The target was a bacteriocin immunity protein from Lactobacillus, possibly a single domain of it, and the binder was an antibody Fv.

Target sequence: MRLKQSLKEILEKVTLKNEAEQDLVNQAIVELDKGEYEPKVQKQLRDAFNKLVLQGKISKEGLSFFEELSKPNFDVDLALSSMTWFN

Starting heavy and light chains: VH: QVQLVQSGAEVKKPGSSVKVSCKASGYTIIYARMHWVRQAPGQGLEWMGWINTVNDKTQYNEKFKGRVTITADKSTSTAYMELSSLRSEDTAVYYCARSFGGLYYWGQGTTVTVSS VL: DIQMTQSPSSLSASVGDRVTITCKASQNIDNYLAWYQQKPGKAPKSLISSANTLQSGVPSRFSGSGSGTDFTLTISSLQPEDFATYFCQQANSFSWTFGQGTKVEIK

Predicted structure:
Amino acid sequence: MRLKQSLKEILEKVTLKNEAEQDLVNQAIVELDKGEYEPKVQKQLRDAFNKLVLQGKISKEGLSFFEELSKPNFDVDLALSSMTWFN
Amino acid sequence: QVQLVQSGAEVKKPGSSVKVSCKASGYTIIYARMHWVRQAPGQGLEWMGWINTVNDKTQYNEKFKGRVTITADKSTSTAYMELSSLRSEDTAVYYCARSFGGLYYWGQGTTVTVSS
Amino acid sequence: DIQMTQSPSSLSASVGDRVTITCKASQNIDNYLAWYQQKPGKAPKSLISSANTLQSGVPSRFSGSGSGTDFTLTISSLQPEDFATYFCQQANSFSWTFGQGTKVEIK
Repeated sequence: MRLKQSLKEILEKVTLKNEAEQDLVNQAIVELDKGEYEPKVQKQLRDAFNKLVLQGKISKEGLSFFEELSKPNFDVDLALSSMTWFN
Repeated sequence: QVQLVQSGAEVKKPGSSVKVSCKASGYTIIYARMHWVRQAPGQGLEWMGWINTVNDKTQYNEKFKGRVTITADKSTSTAYMELSSLRSEDTAVYYCARSFGGLYYWGQGTTVTVSS
Repeated sequence: DIQMTQSPSSLSASVGDRVTITCKASQNIDNYLAWYQQKPGKAPKSLISSANTLQSGVPSRFSGSGSGTDFTLTISSLQPEDFATYFCQQANSFSWTFGQGTKVEIK
């Protein structure tokens, strides 16, 4: 069982090869640093990745992250520890 | 309008160090990785590394074996690349660059000449 | 490191010609490949990302194709402003590498 982490703590461990995808993660971290409401930031990030999916611009790695981000238990999911983009 | 403005040309002796700055305007540096790329006279492009200022993670080209250090100052929107133990083959133009679907925004370049 | 080999190293062409430049990766890089244009004394200009995605403001005569190890940049009808050196670059690993460049010269 993993200790619960804040959305910011989780996102700080995310490293994606695709620069545009990482830019979206970085922007979310900045909003959380400003004190923005976590569920709002998570939704905005998910929506931004969904746009990449709909445009056919998502990487394989980015799609995996988007799928995890969209799960109800993203912030406590044991699956995150097995992901290549999570460290 | 995004703009990357680099520090001026430098002439250095072998064995010394150089630190090149790259000031970003029109966006904050903390939204994207900042890359450093160099180009020796008449040669191709060589990637040196990047910094992600959000989490201070860096990645370096192994060729430089710890001679390169990339840092950033969020408060001034400025990135730095320091190359130590300079050799004549380090003579090159050094660029900072930021991605937007590729390395889209480039600084003007900083010429570093290493001569004895 | 992933080595990127461009072909040819240089070519001569006339305005209106179709120009094709190839780039081979030493291992599979999926579609993590970019193309850049560079003119003397200038910083490189991004043309294509993700193998085939045209960057904003780049003319439609430029196109990219390929995946895996073999990639192609095509200029369908060469213009006077297209005489430059072109580089491919892989971003599949965190240690990026560029091809050696292809110089496109006026015939």

Numbering is sequential along each chain shown. The site ran from a helix end at target Glu12, through a loop at Val14 to Asn18, and along the next helix from Glu19 to Glu31. In the starting design, heavy-chain Arg33, His35 and Ser99 converged on target Glu19, CDR-H1 and CDR-H2 lay along that helix, and light-chain Phe94 covered the loop. All structures and binding effects here came from computation, not measurement.

## Trial 1: heavy-chain position 33

All told, the heavy-chain p.Arg33Tyr variant was predicted to bind far more weakly than the parent sequence, the best design so far. In CDR-H1, Arg33 had formed a salt bridge with target Glu19, hydrogen-bonded to the Leu16 backbone and packed against Gln22. The variant could not be placed reliably on the target. Tyrosine is neutral and rigid, so it probably could not replace a flexible, positive side chain beside an acid.

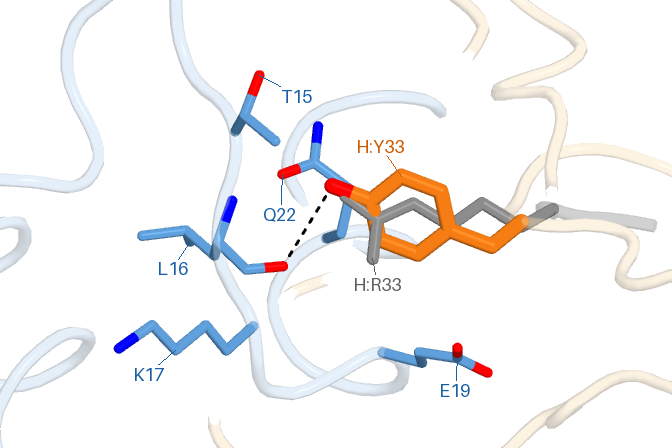
Heavy-chain p.Arg33Tyr near target Leu16, Glu19 and Gln22, with the old side chain gray, the new one orange and target residues blue. These views use one predicted model apiece and draw its polar contacts as dashes; the text goes by what most predictions agree on, which may be fewer bonds.

## Trial 2: heavy-chain 32 and 33, light-chain 32

The variant combining heavy-chain p.Ala32Pro and p.Arg33Tyr with light-chain p.Tyr32Arg was a far weaker predicted binder than the parent sequence. Heavy-chain Ala32 had grazed target Asp23 and Asn26, and light-chain Tyr32 had rested against Ser59. No dependable pose emerged. Losing Arg33 had been very costly by itself, so the other mutations could not be judged.

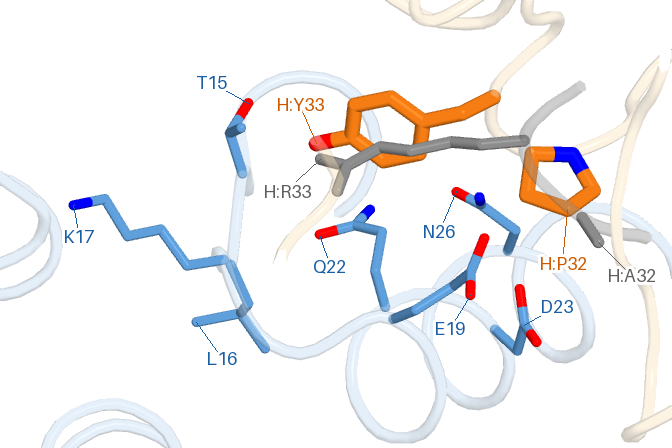
Heavy-chain p.Ala32Pro and p.Arg33Tyr near target Leu16, Glu19, Gln22, Asp23 and Asn26.

## Trial 3: heavy-chain position 29

Basically, heavy-chain p.Ile29Phe left predicted binding where it was. Neither side chain held a steady target contact. This CDR-H1 position usually points into the antibody and supports the loop, where one hydrophobic residue can often stand in for another. The parent sequence was kept.

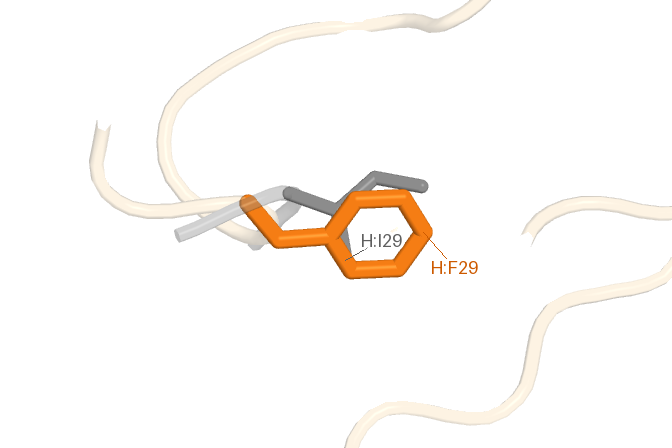
Heavy-chain p.Ile29Phe, with no target residue close enough to draw.

## Trial 4: heavy-chain 31 and 57, light-chain 94

With heavy-chain p.Tyr31Phe and p.Lys57Glu plus light-chain p.Phe94Tyr, engagement with the target was predicted to fade. Heavy-chain Tyr31 had packed against target Gln27 and Val30, and heavy-chain Lys57 had hydrogen-bonded to Thr15. Light-chain Phe94 had covered Thr15, Leu16 and Lys17. The variant's pose was uncertain. Reversing the charge at position 57, near target Glu12, may have hurt, but no mutation was tested alone.

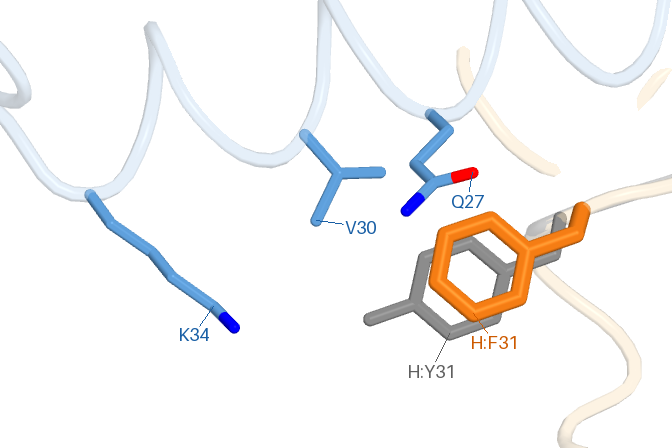
Heavy-chain p.Tyr31Phe near target Gln27, Val30 and Lys34.

## Trial 5: heavy-chain 31 and 57, light-chain 94

The binder with heavy-chain p.Tyr31Phe and p.Lys57Pro plus light-chain p.Phe94His was a far weaker predicted hit than the parent sequence. Again, no trustworthy pose was found. Proline cannot donate the hydrogen bond that lysine had made to target Thr15, and histidine offers the target loop a smaller, more polar ring than phenylalanine. Either could have contributed, as could the hydroxyl lost from heavy-chain position 31.

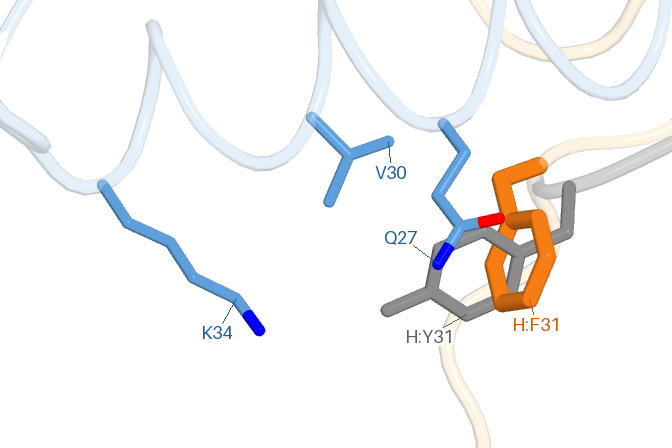
Heavy-chain p.Tyr31Phe beside target Gln27, Val30 and Lys34.

## Trial 6: heavy-chain position 99

The heavy-chain p.Ser99His substitution enhanced predicted affinity. In CDR-H3, Ser99 had reached only target Glu19, by packing and a hydrogen bond. Histidine packed against Glu19 and Ala20 and hydrogen-bonded to Asp23, a helical turn further on. Heavy-chain Tyr104 also settled against Glu19.

On the light chain, Tyr32 lost its packing on target Ser59, Asn92 its backbone bond to Lys17, and Trp96 its packing on Glu19. The longer reach along the acidic helix apparently outweighed those losses, and this variant became the parent sequence.

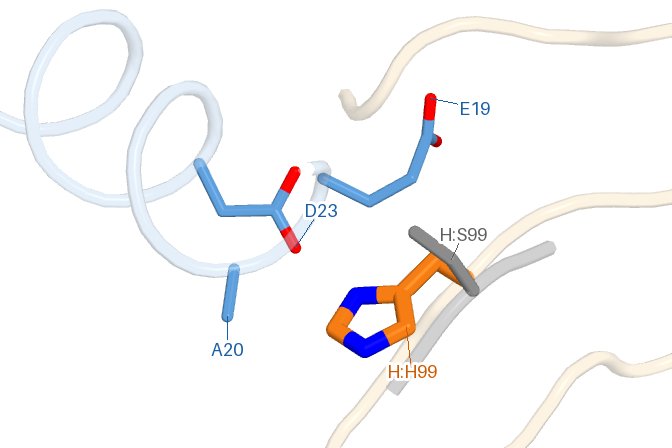
Heavy-chain p.Ser99His with target Glu19, Ala20 and Asp23.

## Trial 7: heavy-chain 30, light-chain 52 and 91

All told, the variant with heavy-chain p.Ile30Thr and light-chain p.Asn52Ser and p.Ala91Tyr was predicted to bind far more strongly. Heavy-chain Ile30 had already lost its starting contact with target Val30, and none of these positions touched the target steadily before or after. The contacts therefore did not explain the gain. An effect on loop shape or chain pairing was possible, but no single mutation could be credited. All three were carried forward.

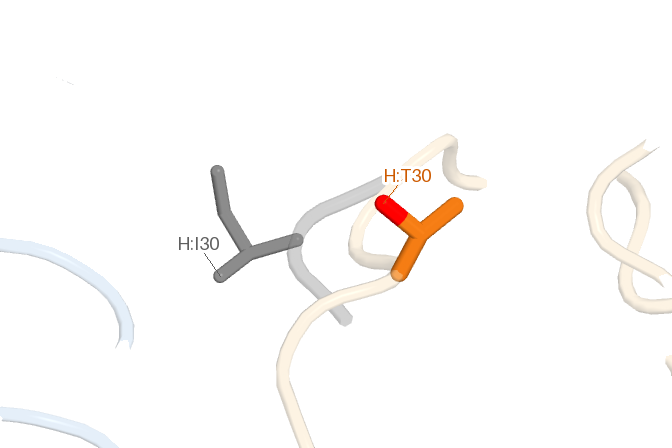
Heavy-chain p.Ile30Thr, with the old binder laid onto the new pose and no target residue near enough to draw.

## Trial 8: heavy-chain position 99

The heavy-chain p.His99Ser variant was a far weaker predicted binder than the parent sequence. Serine still packed on target Glu19 but gave up histidine's contact with Ala20 and its bond to Asp23. Light-chain Trp96 returned to Glu19 as heavy-chain Tyr104 left it. This reversal supported the inference that position 99 benefited from a side chain long enough to reach Asp23, and histidine stayed.

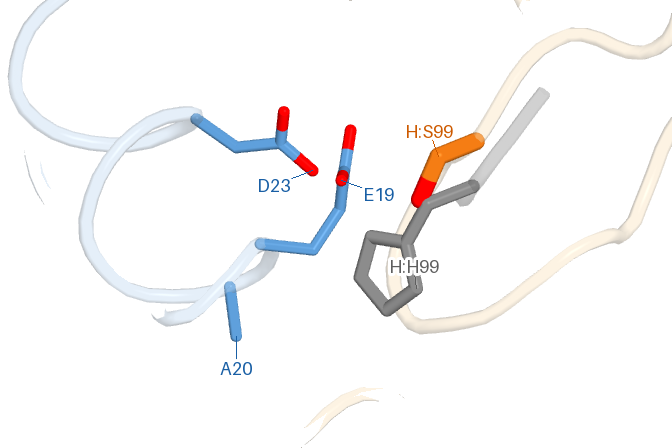
Heavy-chain p.His99Ser with target Glu19, Ala20 and Asp23.

## Trial 9: heavy-chain 54, 55 and 104

Together, heavy-chain p.Val54Ile, p.Asn55Pro and p.Tyr104Gly pushed predicted binding sharply downward. In CDR-H2, Val54 had packed against target Asn26 and Ile29, while Asn55 had touched Glu12 and bonded to its backbone. Tyr104 in CDR-H3 had packed on Glu19. The variant had no reliable pose. Isoleucine added bulk, proline removed hydrogen-bond donors and glycine removed a ring, but their effects could not be separated.

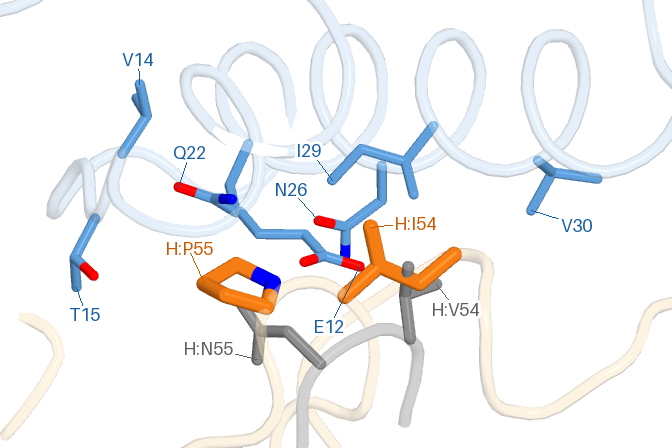
Heavy-chain p.Val54Ile and p.Asn55Pro, laid onto the earlier design's pose, near target Glu12, Asn26 and Ile29.

## Trial 10: heavy-chain position 29

With heavy-chain p.Ile29Phe, engagement with the target was predicted to intensify. Position 29 still made no steady contact, but the backbone hydrogen bond to target Asn26 passed from heavy-chain Tyr31 to Thr30. The ring may have reseated CDR-H1 from within. This mutation had been neutral in trial 3, so its value seemed to depend on the changes since adopted, perhaps the neighbouring Thr30. Phe29 joined the parent sequence.

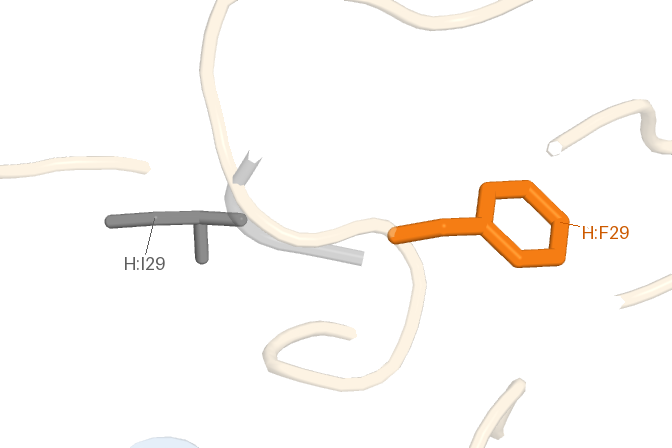
Heavy-chain p.Ile29Phe, with the old binder laid onto the new pose and no target residue in drawing range.

## Trial 11: light-chain position 95

The binder with light-chain p.Ser95Thr was predicted to be a hit comparable to the parent sequence. Neither residue at this CDR-L3 position made a lasting target contact, so the extra methyl group apparently had little to gain or disturb. Serine was retained.

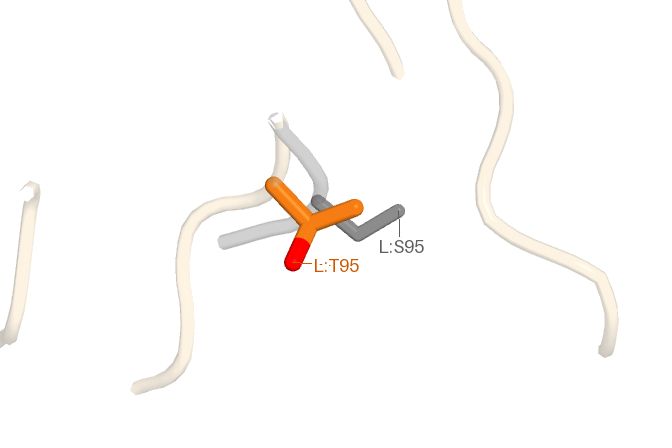
Light-chain p.Ser95Thr, with no target residue close enough to show.

## Trial 12: heavy-chain 99, light-chain 52 and 94

Heavy-chain p.His99Ser with light-chain p.Ser52Asn and p.Phe94Tyr reduced predicted affinity. Heavy-chain Ser99 bonded to and packed on target Glu19 but missed Ala20 and Asp23. Heavy-chain Tyr104 lost its hydrogen bond and packing with Glu19, where light-chain Trp96 moved in.

Light-chain Tyr94 kept the packing on target Lys17, trading that on Thr15 and Leu16 for hydrogen bonds to the Thr15 backbone and Glu61. Light-chain position 52 remained without steady contact. Given trial 8, losing histidine was the likeliest cause of the decline, and the value of Tyr94 stayed unresolved.

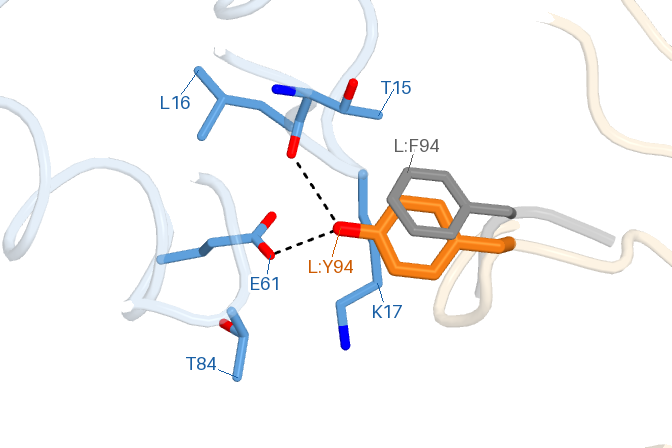
Light-chain p.Phe94Tyr with target Thr15, Leu16, Lys17 and Glu61.

## Trial 13: heavy-chain position 52

All told, the heavy-chain p.Asn52Trp variant was predicted to bind far more weakly. Asn52 in CDR-H2 had hydrogen-bonded to target Asn26, and with tryptophan the complex could not be modelled with confidence. The large indole probably crowded a space suited to a compact amide, besides removing Asn26's partner.

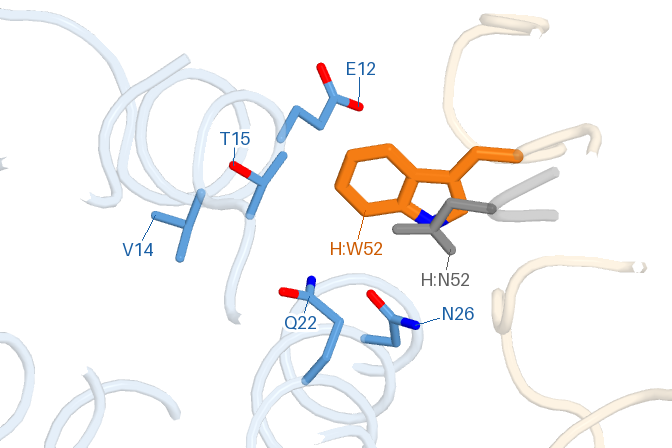
Heavy-chain p.Asn52Trp near target Glu12, Val14, Thr15, Gln22 and Asn26.

## Trial 14: heavy-chain position 32

The heavy-chain p.Ala32Val variant was a far weaker predicted binder than the parent sequence. Alanine had brushed target Asp23 and Asn26, and valine brushed only Asn26. Heavy-chain Thr30 lost its backbone bond to Asn26, and heavy-chain Tyr104 its bond to Glu19. The branched side chain may have displaced the surrounding loops, suggesting that even a lightly touching residue can matter through its small size.

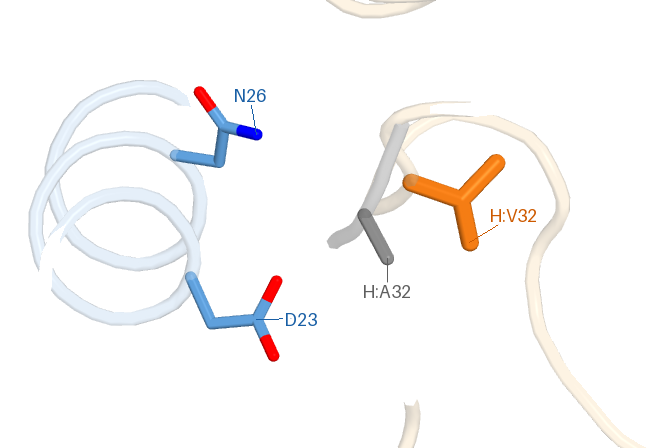
Heavy-chain p.Ala32Val with target Asp23 and Asn26.

## Trial 15: heavy-chain position 33

Basically, heavy-chain p.Arg33Lys drove predicted binding far downward. Lysine preserved the salt bridge with target Glu19 but lost arginine's hydrogen bonds to the Leu16 and Lys17 backbone and its packing on Gln22. Charge alone was evidently insufficient. The results with tyrosine and lysine both suggested a need for arginine's broad guanidinium group, which can engage an acid and backbone carbonyls at once.

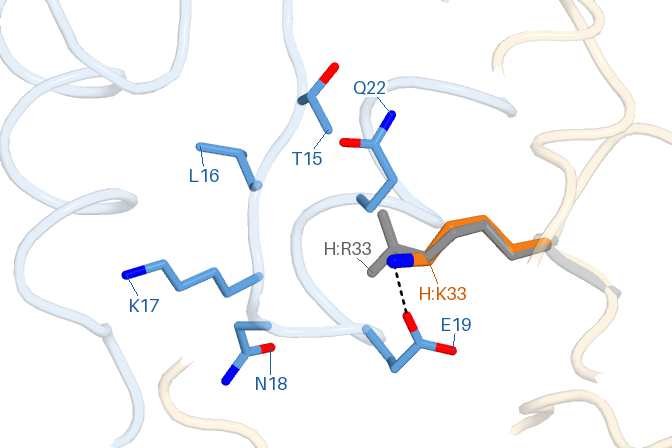
Heavy-chain p.Arg33Lys with target Leu16, Lys17, Glu19 and Gln22.

## Trial 16: light-chain position 32

With light-chain p.Tyr32Ser, engagement with the target was expected to remain steady. By this stage the CDR-L1 tyrosine only skimmed target Asn18 and Ser59, and serine made no steady contact. The ring seemed to contribute little at this edge of the site. The parent sequence was unchanged.

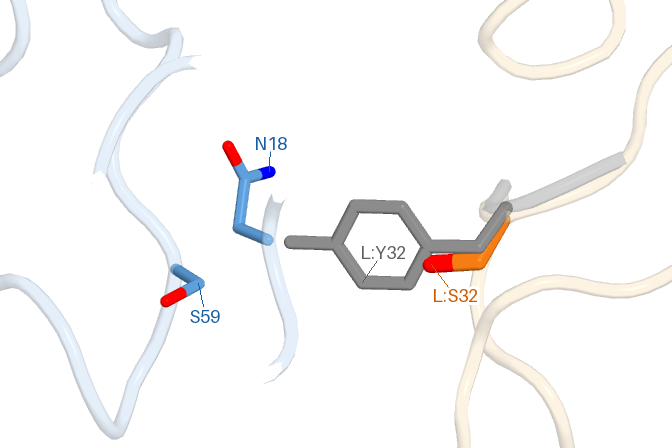
Light-chain p.Tyr32Ser near target Asn18 and Ser59.

## Trial 17: heavy-chain 30, light-chain 91 and 92

The binder with heavy-chain p.Thr30Ile and light-chain p.Tyr91Ser and p.Asn92Asp was a far weaker predicted hit than the parent sequence. Heavy-chain Ile30 packed on target Val30, while the backbone bond to Asn26 shifted from position 30 back to heavy-chain Tyr31. Light-chain Ser91 lost tyrosine's faint contact with target Lys17, and light-chain Asp92, despite its charge, only grazed that lysine as asparagine had. Heavy-chain Tyr104 lost its hold on Glu19. The result fitted a role for heavy-chain Thr30 or light-chain Tyr91 in trial 7's gain, without isolating either.

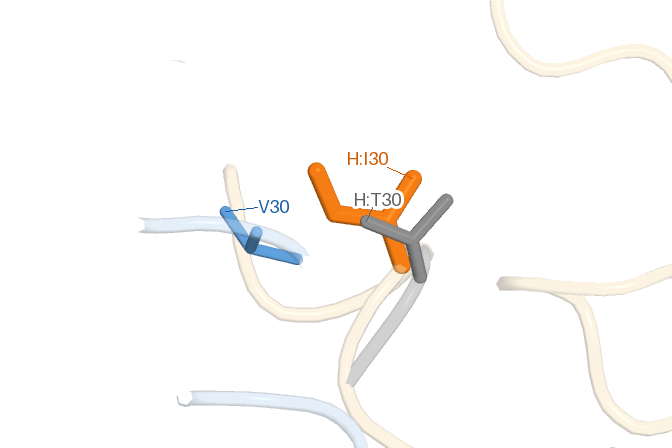
Heavy-chain p.Thr30Ile with target Val30.

## The resulting design

The best design came from trial 10. It carried heavy-chain p.Ile29Phe, p.Ile30Thr and p.Ser99His with light-chain p.Asn52Ser and p.Ala91Tyr. It was predicted to bind far better than the starting design, with a confidently modelled interface.

Final heavy and light chains: VH: QVQLVQSGAEVKKPGSSVKVSCKASGYTFTYARMHWVRQAPGQGLEWMGWINTVNDKTQYNEKFKGRVTITADKSTSTAYMELSSLRSEDTAVYYCARHFGGLYYWGQGTTVTVSS VL: DIQMTQSPSSLSASVGDRVTITCKASQNIDNYLAWYQQKPGKAPKSLISSASTLQSGVPSRFSGSGSGTDFTLTISSLQPEDFATYFCQQYNSFSWTFGQGTKVEIK

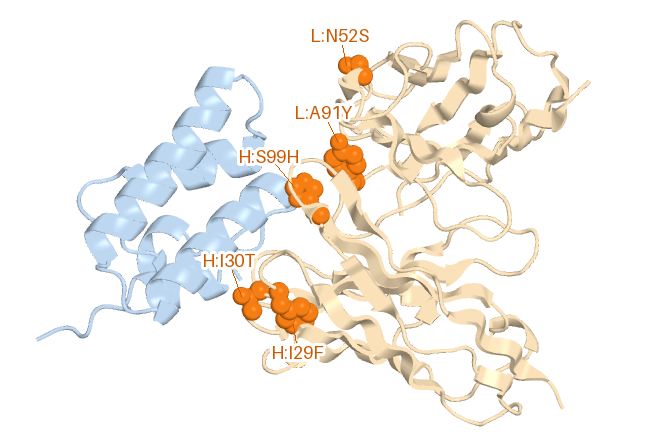
The final complex, with the target pale blue, the binder pale orange and side chains that differ from the start as orange spheres.

## What the target wanted

The predictions favored an interface carried mainly by the heavy chain and centred on target Glu19, surrounded by heavy-chain Arg33, His35, His99 and Tyr104. The clearest preferences were arginine at 33, which also held the target loop's backbone, and histidine at 99, which reached Asp23.

Around target Asn26, they favored a small heavy-chain Ala32 and a compact, polar Asn52. Heavy-chain Phe29 helped without steady target contact, though only in the later background. Heavy-chain Thr30 and light-chain Ser52 and Tyr91 were supported only as a group.

The best model also placed heavy-chain Tyr31 and Val54 against the helix around target Gln27 to Val30, and heavy-chain Asn55 and Lys57 as hydrogen-bond donors to the Glu12 backbone. The rings of heavy-chain Trp50 and light-chain Phe94 lay on the target loop. None of these was tested alone.

The predictions disfavored replacing heavy-chain Arg33, even with lysine, shortening His99 to serine, and adding bulk at heavy-chain 32 or 52. Variants with a new proline in CDR-H1 or CDR-H2 all fared poorly, though always alongside other mutations. Light-chain positions 32 and 95 tolerated the single changes tried but offered no predicted gain.